A binder for this site has to satisfy two kinds of chemistry at once. The target is interleukin-1 from Blattodea, a protein built from β-strands. The site offers greasy side chains on neighboring strands, ringed by charged residues of both signs, and a chain end whose exposed backbone can take part in hydrogen bonds. A good partner must bury oil against oil while giving the charges and the backbone suitable company. Everything said here about structure or binding comes from computer prediction; nothing was measured at the bench.

Target sequence: MFPSVKNPERITARLKNLEQQVYVCVTTDDVGKNKLGTKTRNLDLLSDPELEFTLYFFTSAEANNTKMVLPVHESTKCCLSMSPEKNLELTTLREGDSSSNEVDTLEDPNKITQADSRFFYVKSSGTNIALEAMNGTDANYYLAVSEKNQVVIEESTDSNYPENILFSLDTFQ

Starting binder, a 68-residue minibinder: RPLTLAEEIDNEMMVYILKFGALGNKYERVAEEGPPGAPEILASIREQLAALFRAFVPAFREFLRRRQ

The two are predicted to dock like this:
């Protein structure tokens, strides 16, 4: 039985792509639509809410002890999700529910499955991470930044995670 | 194959390792960029690293206890 996940461990940080040296961000356009993008840091600012994600950590129920993460953009409460077409999308924690505490109350192992496309396996390389998308049917698809500085999903079978799928964490708080 | 001790530590202590890394990355960035108030920011990061280490010790002792 998978243990309770009330009050999961978490890190609030910025995700800096190692290859492109840009941060993953979420911006809100003039009509209120949230958009995923990348951004360089303004050197005069120590705080930029567009860059801040909270990574909520969970342990796999499959007994492999692989860590999983739910990345939540703090100011918008958007999550990252891989579509069946291998496109990266923004979703919400729960449609029609405005509670920001939904992650803290995840108690049921059935809520943390390989089919939940908002979750990623965390693969470490030193203090850097690669995030492999979970969807129950596909493997080797990772969060990445393209040469055009777009946040994308990329397939990689390289055991030495290429830098376009590696992110350093840079904590603000 | 059985996991090495190092691999077991990575699996069990990953969040601590990543927190240390994130604070270290911030320290390095602030030291290089020299923003206004940098000495105070660096001092605060050193305090956060010390606090994180103090939290890490009992977590690591618990991990070792569970392995028995």
């Amino acid at each position: 039985m998978f243990p309770s996940v009330k009050n999961p461990e978490r890190i609030t940080a910025r995700l800096k792509n190692l290859e492109q040296q840009v941060y993953v961000c979420v911006t809100t356009d003039d009509v209120g639509k949230n958009k995923l993008g990348t951004k360089t840091r303004n050197l005069d600012l120590l705080s930029d809410p567009e860059l801040e994600f909270t990574l909520y950590f969970f342990t796999s129920a499959e007994a492999n002890n692989t860590k999983m993460v739910l990345p939540v953009h703090e100011s918008t409460k958007c999550c990252l999700s891989m579509s069946p077409e291998k496109n990266l999308e923004l979703t919400t924690l729960r449609e029609g529910d405005s509670s920001s505490n939904e992650v803290d109350t995840l108690e049921d192992p059935n809520k943390i499955t390989q089919a939940d496309s908002r979750f990623f396996y965390v693969k470490s390389s030193g203090t850097n991470i690669a995030l492999e998308a979970m969807n129950g049917t596909d493997a080797n698809y990772y969060l990445a930044v393209s040469e055009k500085n777009q946040v994308v999903i990329e397939e990689s079978t390289d055991s030495n995670y290429p830098e376009n799928i590696l992110f350093s964490l840079d904590t603000f708080q | 194959r059985p996991l090495t001790l190092a691999e077991e530590i990575d699996n069990e202590m990953m969040v601590y390792i990543l927190k240390f890394g994130a604070l270290g990355n911030k320290y390095e960035r602030v030291a290089e960029e020299g923003p206004p108030g940098a000495p105070e920011i660096l001092a605060s990061i050193r305090e956060q690293l010390a606090a994180l280490f103090r939290a890490f010790v009992p977590a690591f002792r618990e991990f070792l206890r569970r392995r028995q």

In the starting model, the binder's first helix did nearly all the work. V15 and L18 covered the target's I11 and F57, with L18 also reaching I129. M14 lay on K67 and V122, and K19 on I11. Further along, N25 and K26 hydrogen-bonded to the backbone of L169 and F172, while R29 paired with D170 and E33 with R41. R29 also sat near two like charges, the target's R14 and R41. This was the first working design, and each round changed the working design of the moment.

The first round tried N25D/R29Q, both on helix 1. What the pair did to predicted binding was leave it about as it was. D25 lost the hydrogen bond to the backbone of L169, and Q29 lost the salt bridge with D170. The binder's K26 gave up its contacts with T171 and F172 and formed a salt bridge with D170 instead, which may have offset the loss. The working design stayed unchanged.

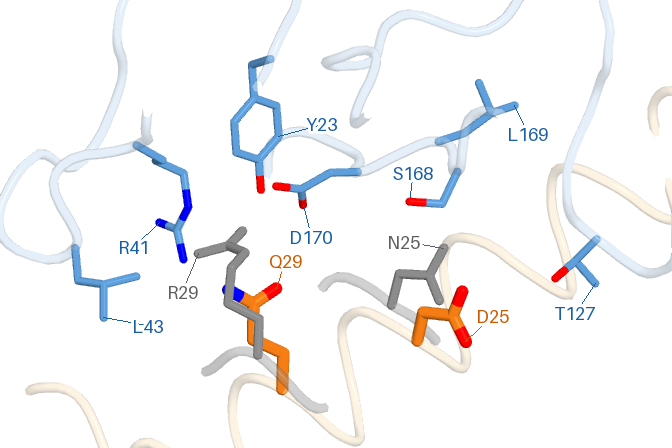
Close-up of N25D/R29Q, with the old side chains in gray, the new ones in orange and target residues including R41, L169 and D170 in blue. Here and below, any dashes link polar atoms that lie close in one sampled model; the text counts only contacts that most of the models share.

Next came D10K/K19R, also on helix 1. The D10K/K19R mutations boosted predicted affinity for the target. D10 had made no steady contact; K10 lay against the target's S124 and hydrogen-bonded to its backbone. R19 kept K19's packing on I11 and added a hydrogen bond to the backbone of the target's R10. Both long side chains probably helped by reaching backbone, but the round could not divide the credit. Both mutations were carried forward.

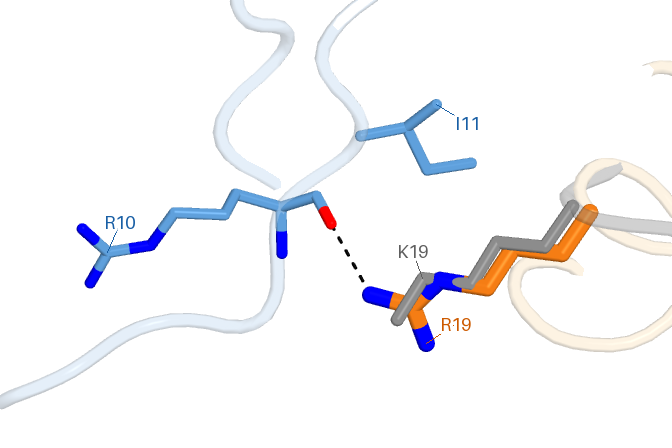
Close-up of K19R beside the target's R10 and I11.

The following round combined M14Y/K26R/R29N. Mutant M14Y/K26R/R29N; predicted target binding was greatly diminished. Y14 kept M14's contacts and added F57, so nothing was visibly lost there. R26 packed on T171 but came close to the target's R14 and R41, and N29 replaced a salt bridge with D170 by a hydrogen bond. Crowding of like charges around R26 may have contributed, though three changes came together. The working design kept M14, K26 and R29.

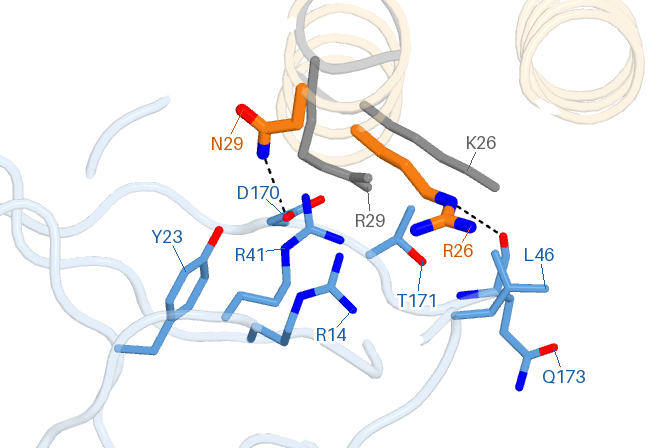
Close-up of K26R/R29N near the target's R14, R41, D170 and T171.

K10R/I17M/A22L was then tested along helix 1. With these three, the binder was predicted to hold the target far less firmly, and it settled in a different pose. K10's contacts with S124 disappeared, and the binder's R10 only came near the target's R10. I17 had only grazed G126 and T127; M17 had no steady contact. A22 had packed on L169, whereas L22 landed on S124. The bulkier leucine may have been hard to fit in the old pose, but the round cannot isolate it. None of the three was kept.

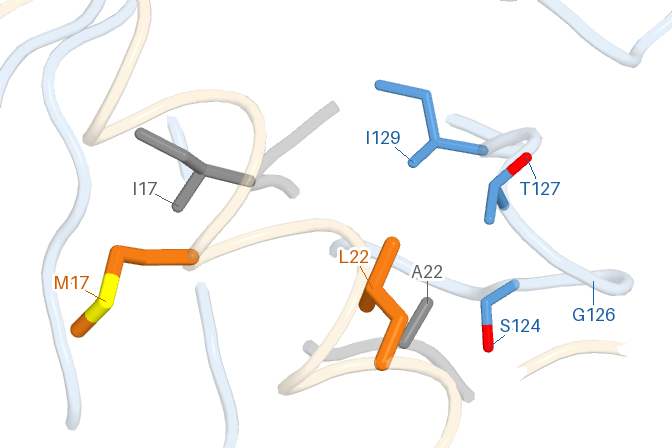
Close-up of I17M/A22L, with the old binder laid onto the new pose, near the target's S124, T127 and I129.

Q48R moved attention to helix 2. A quick pass on Q48R: it seemed to help predicted binding. Q48 had touched nothing steadily, while R48 hydrogen-bonded to the backbone of the target's Q173, near the chain end. The longer, charged side chain probably gained by reaching a partner that Q48 had not engaged. R48 joined the working design.

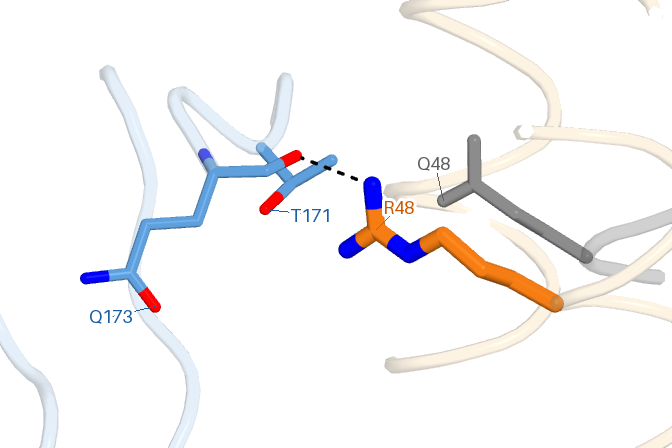
Close-up of Q48R near the target's T171 and Q173.

R19A returned to helix 1. What R19A did to predicted binding was weaken it severely. A19 lost the hydrogen bond to the backbone of the target's R10 and kept only a faint contact with I11. The binder's K26 also lost its hydrogen bond to the backbone of Q173. Alanine is probably too short to replace arginine's reach here. R19 stayed.

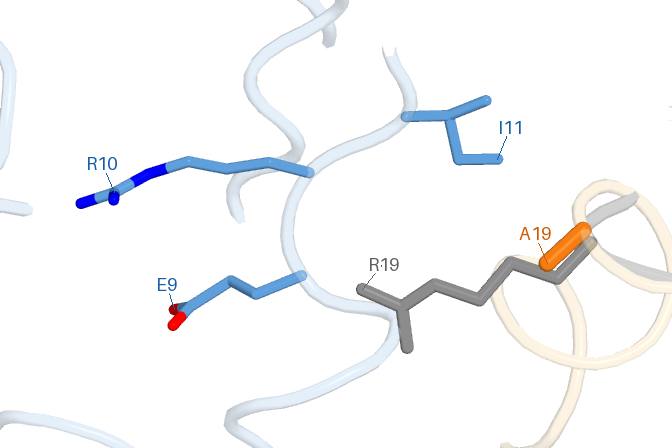
Close-up of R19A beside the target's E9, R10 and I11.

V15K/K26A changed two contact positions on helix 1. The V15K/K26A mutations compromised predicted affinity for the target. K15 formed a salt bridge with E9 but gave up V15's packing on I11 and F57. A26 exchanged K26's contacts with T171 and the backbone of Q173 for packing on F172, and R48 lost its own hydrogen bond to that backbone. A charged side chain is probably a poor substitute for valine against greasy neighbors, though K26A may share the blame. Both were dropped.

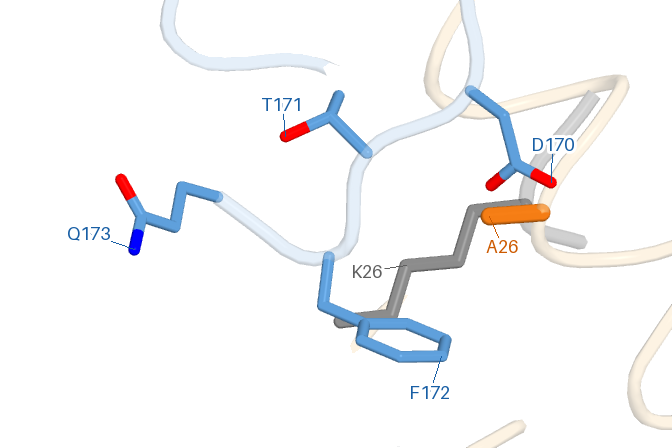
Close-up of K26A near the target's T171, F172 and Q173.

M14K/L23I followed. Mutant M14K/L23I; predicted target binding was greatly diminished, and the model could not settle on how the binder sits. There were therefore no new contacts to compare. M14 had covered K67 and V122, while L23 had only brushed T171. Placing a lysine near the target's K67 would bring like charges together, a plausible but untested reason. M14 and L23 were retained.

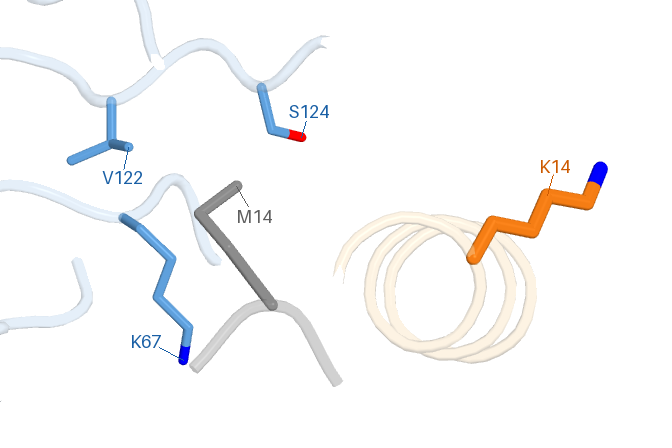
Close-up of M14K, laid onto the earlier design's pose, near the target's K67, V122 and S124.

V15T/I17Y/N25D touched three places on helix 1. With them, the binder was predicted to hold the target far less firmly, again without a dependable pose. V15 had packed on E9, I11 and F57; N25 had hydrogen-bonded to the backbone of L169 and packed on D170. I17 had made only light contact. Threonine is more polar than valine, and D25 would add a negative charge near D170; either could have hurt, but the round cannot separate them. The working design was unchanged.

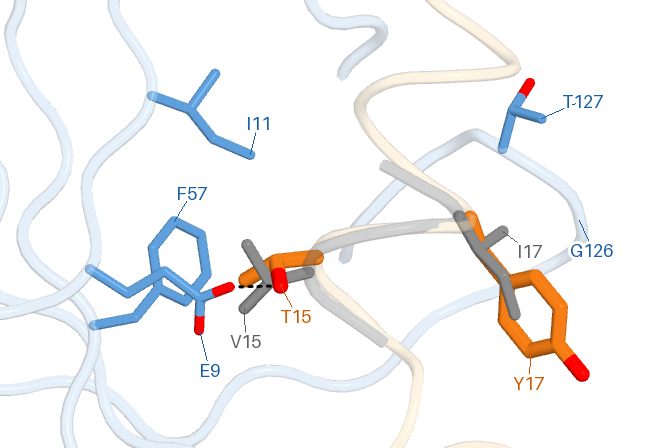
Close-up of V15T/I17Y near the target's E9, I11, F57 and T127.

L18H/L23F/E33D was next. A quick pass on this trio: it seemed to hurt predicted binding badly, and no trustworthy placement emerged. L18 had packed on F57, T127 and I129, whereas L23 and E33 had only light contacts, with T171 and L43. Histidine's polarity probably suits that greasy pocket less well than leucine, although the other two changes cannot be cleared. All three were set aside.

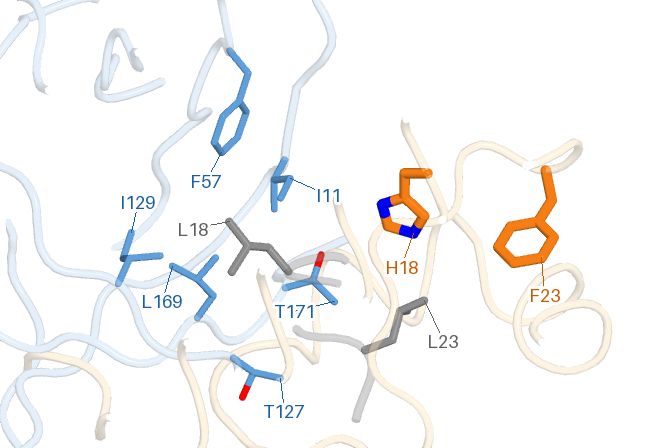
Close-up of L18H/L23F, laid onto the earlier design's pose, near the target's F57, I129, L169 and T171.

R19K then tested position 19 alone. What R19K did to predicted binding was leave it about as it was. K19 lost the hydrogen bond to the backbone of the target's R10, kept its packing on I11 and gained a salt bridge with E9. That exchange probably explains the near tie: both side chains are long and positively charged. The working design kept R19.

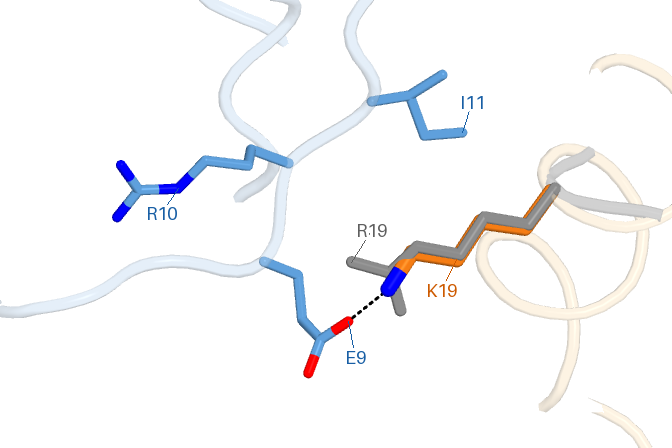
Close-up of R19K beside the target's E9, R10 and I11.

V15A/R19Q/K26R came together. These mutations severely compromised predicted affinity for the target. A15 kept E9 but lost I11 and F57. Q19 still packed on I11 without the hydrogen bond to the backbone of R10. R26 held T171 and shifted its hydrogen bond from the backbone of Q173 to that of F172. Alanine's small size probably left the greasy patch undercovered, but the losses overlap. None was adopted.

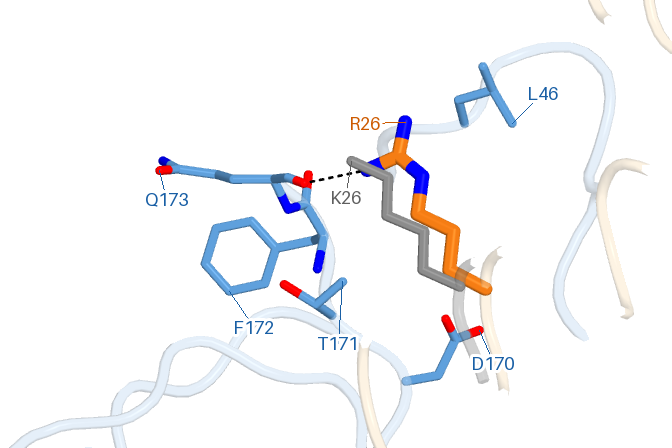
Close-up of K26R near the target's D170, T171, F172 and Q173.

L3W/I17T/K26T changed the loop before helix 1 and two helix positions. Mutant L3W/I17T/K26T; predicted target binding was enhanced. W3 only approached N64, and T17 was as lightly placed as I17. T26 hydrogen-bonded to both the side chain and backbone of T171 and packed on Q173. R29 gained hydrogen bonds to the backbone of T171 and F172, and I41 on helix 2 packed on Q173. The contacts point toward the small, polar T26, but do not prove its share. All three entered the working design.

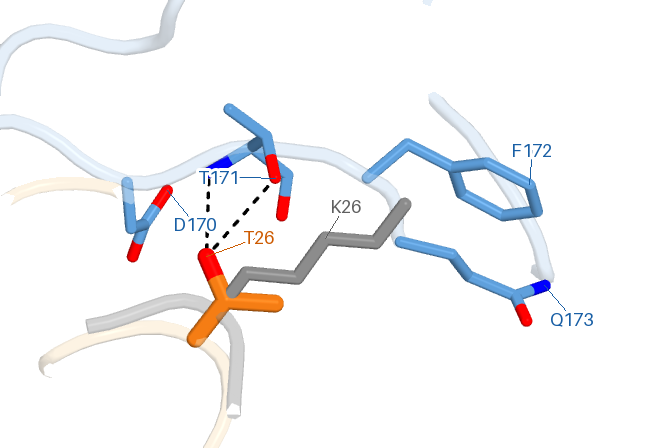
Close-up of K26T near the target's D170, T171, F172 and Q173.

W3L/R19K/T26K changed three positions in that design. With this trio, the binder was predicted to hold the target far less firmly. L3 packed on N64, and K19 kept I11 but not the hydrogen bond to R10's backbone. K26 made hydrogen bonds of its own to the backbone of F172 and Q173. Meanwhile N11 lost one to the backbone of N65, R29 lost F172, and I41 lost Q173. The contacts do not fully explain so large a drop. W3, R19 and T26 remained.

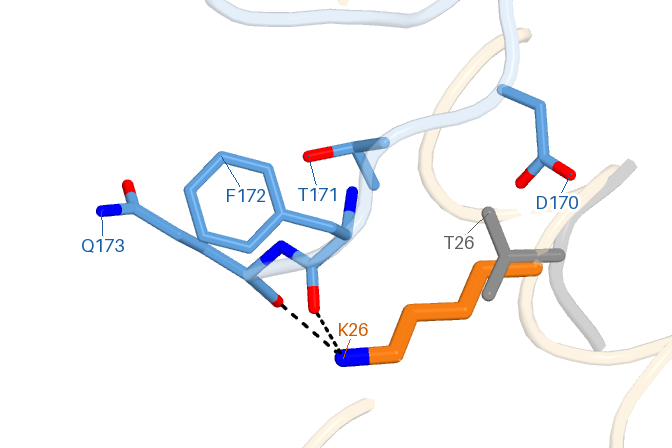
Close-up of T26K near the target's D170, T171, F172 and Q173.

R29Y replaced a single charged residue. A quick pass on R29Y: it seemed to hurt predicted binding badly, leaving no reliable pose. R29 had packed on R41 and hydrogen-bonded to the backbone of T171 and F172, despite the nearby positive charges of R14 and R41. Tyrosine, aromatic and uncharged, probably could not replace those interactions. R29 was kept.

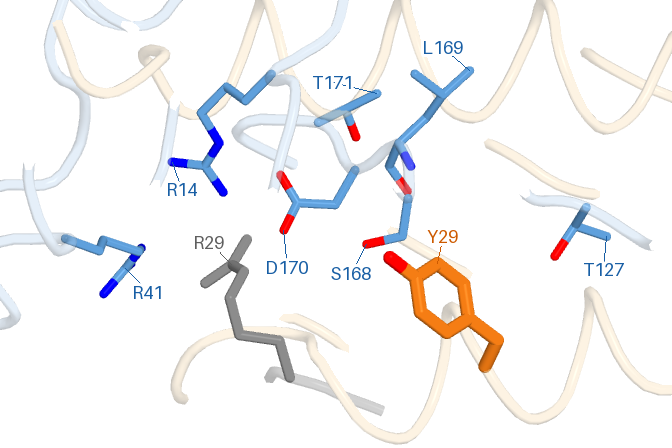
Close-up of R29Y, laid onto the earlier design's pose, near the target's R14, R41, D170 and T171.

R19V tried a greasy side chain at position 19. What R19V did to predicted binding was weaken it. V19 still packed on I11 but lost the hydrogen bond to the backbone of the target's R10. Nearby, K10 lost its packing on S124, V15 lost I11 and L18 lost F57, while M14 and V15 picked up contacts with K123, S124 and K67. Packing alone probably did not make up for arginine's polar reach. R19 stayed.

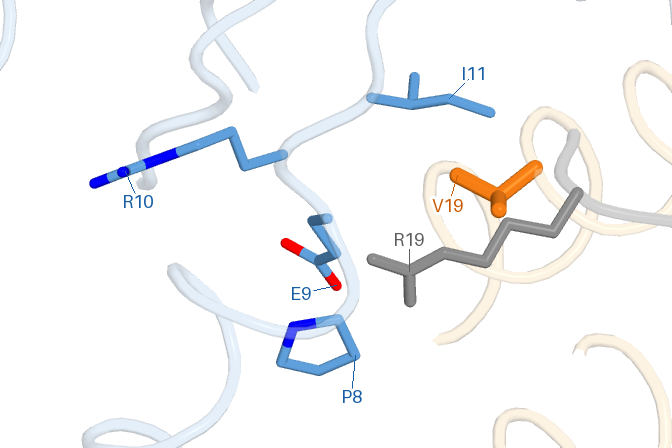
Close-up of R19V beside the target's E9, R10 and I11.

V15M/R19L/E33I made three positions greasier or bulkier. These mutations compromised predicted affinity for the target. M15 kept all of V15's contacts and added R10. L19 kept I11 but lost the backbone hydrogen bond, and I33 kept L43 but lost E33's salt bridge with R41. T26 also lost its side-chain hydrogen bond to T171 and its packing on Q173. Lost polar pairing probably outweighed the added grease, though no one change can be blamed. The working design stood.

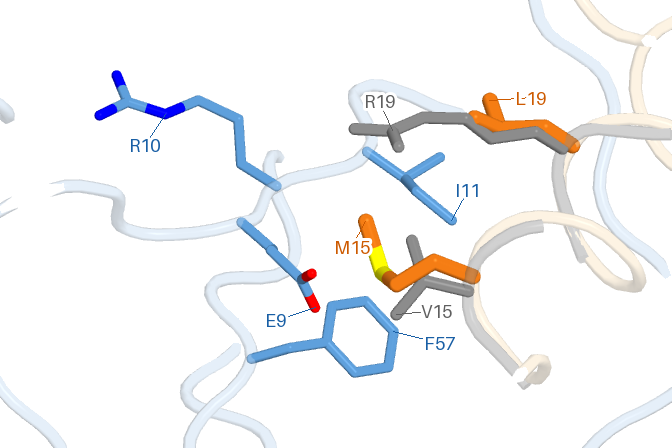
Close-up of V15M/R19L near the target's E9, R10, I11 and F57.

The best design overall was therefore the one carrying L3W, D10K, I17T, K19R, K26T and Q48R, predicted to bind far better than the start.

Best design: RPWTLAEEIKNEMMVYTLRFGALGNTYERVAEEGPPGAPEILASIRERLAALFRAFVPAFREFLRRRQ

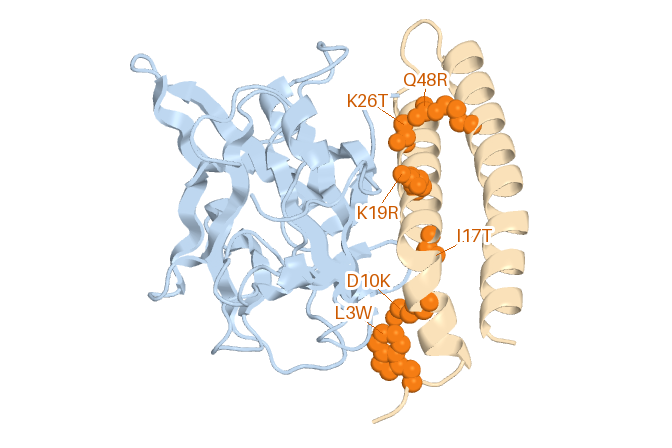
The whole final complex, with the target in pale blue, the binder in pale orange and the side chains that differ from the start as orange spheres.

Taken together, the predictions favor a greasy core framed by polar reach. Binder positions 15 and 18 cover the target's F57, with V15 also on I11 and L18 on I129. Valine and leucine served there; lysine, threonine or alanine at 15 and histidine at 18 all appeared in weaker designs, always with other changes. M14 suits the K67 and V122 patch, where a lysine looks risky.

Position 19 gives the clearest lesson: it wants a long, positively charged side chain. Arginine and lysine scarcely differed when exchanged alone, while alanine and valine each fell short. R48 has similarly direct support for reaching the backbone of Q173. K10 likely helps at S124, but arrived alongside K19R.

Near the chain end, T26 is favored with some doubt, since it came with two other mutations. R29 is best kept: tyrosine failed alone, although glutamine was tolerated beside N25D in the starting design. A small A22, N25 and E33 are sensible to retain, on weaker evidence. Above all, avoid trading the greasy contacts for charge, or the long polar contacts for grease alone.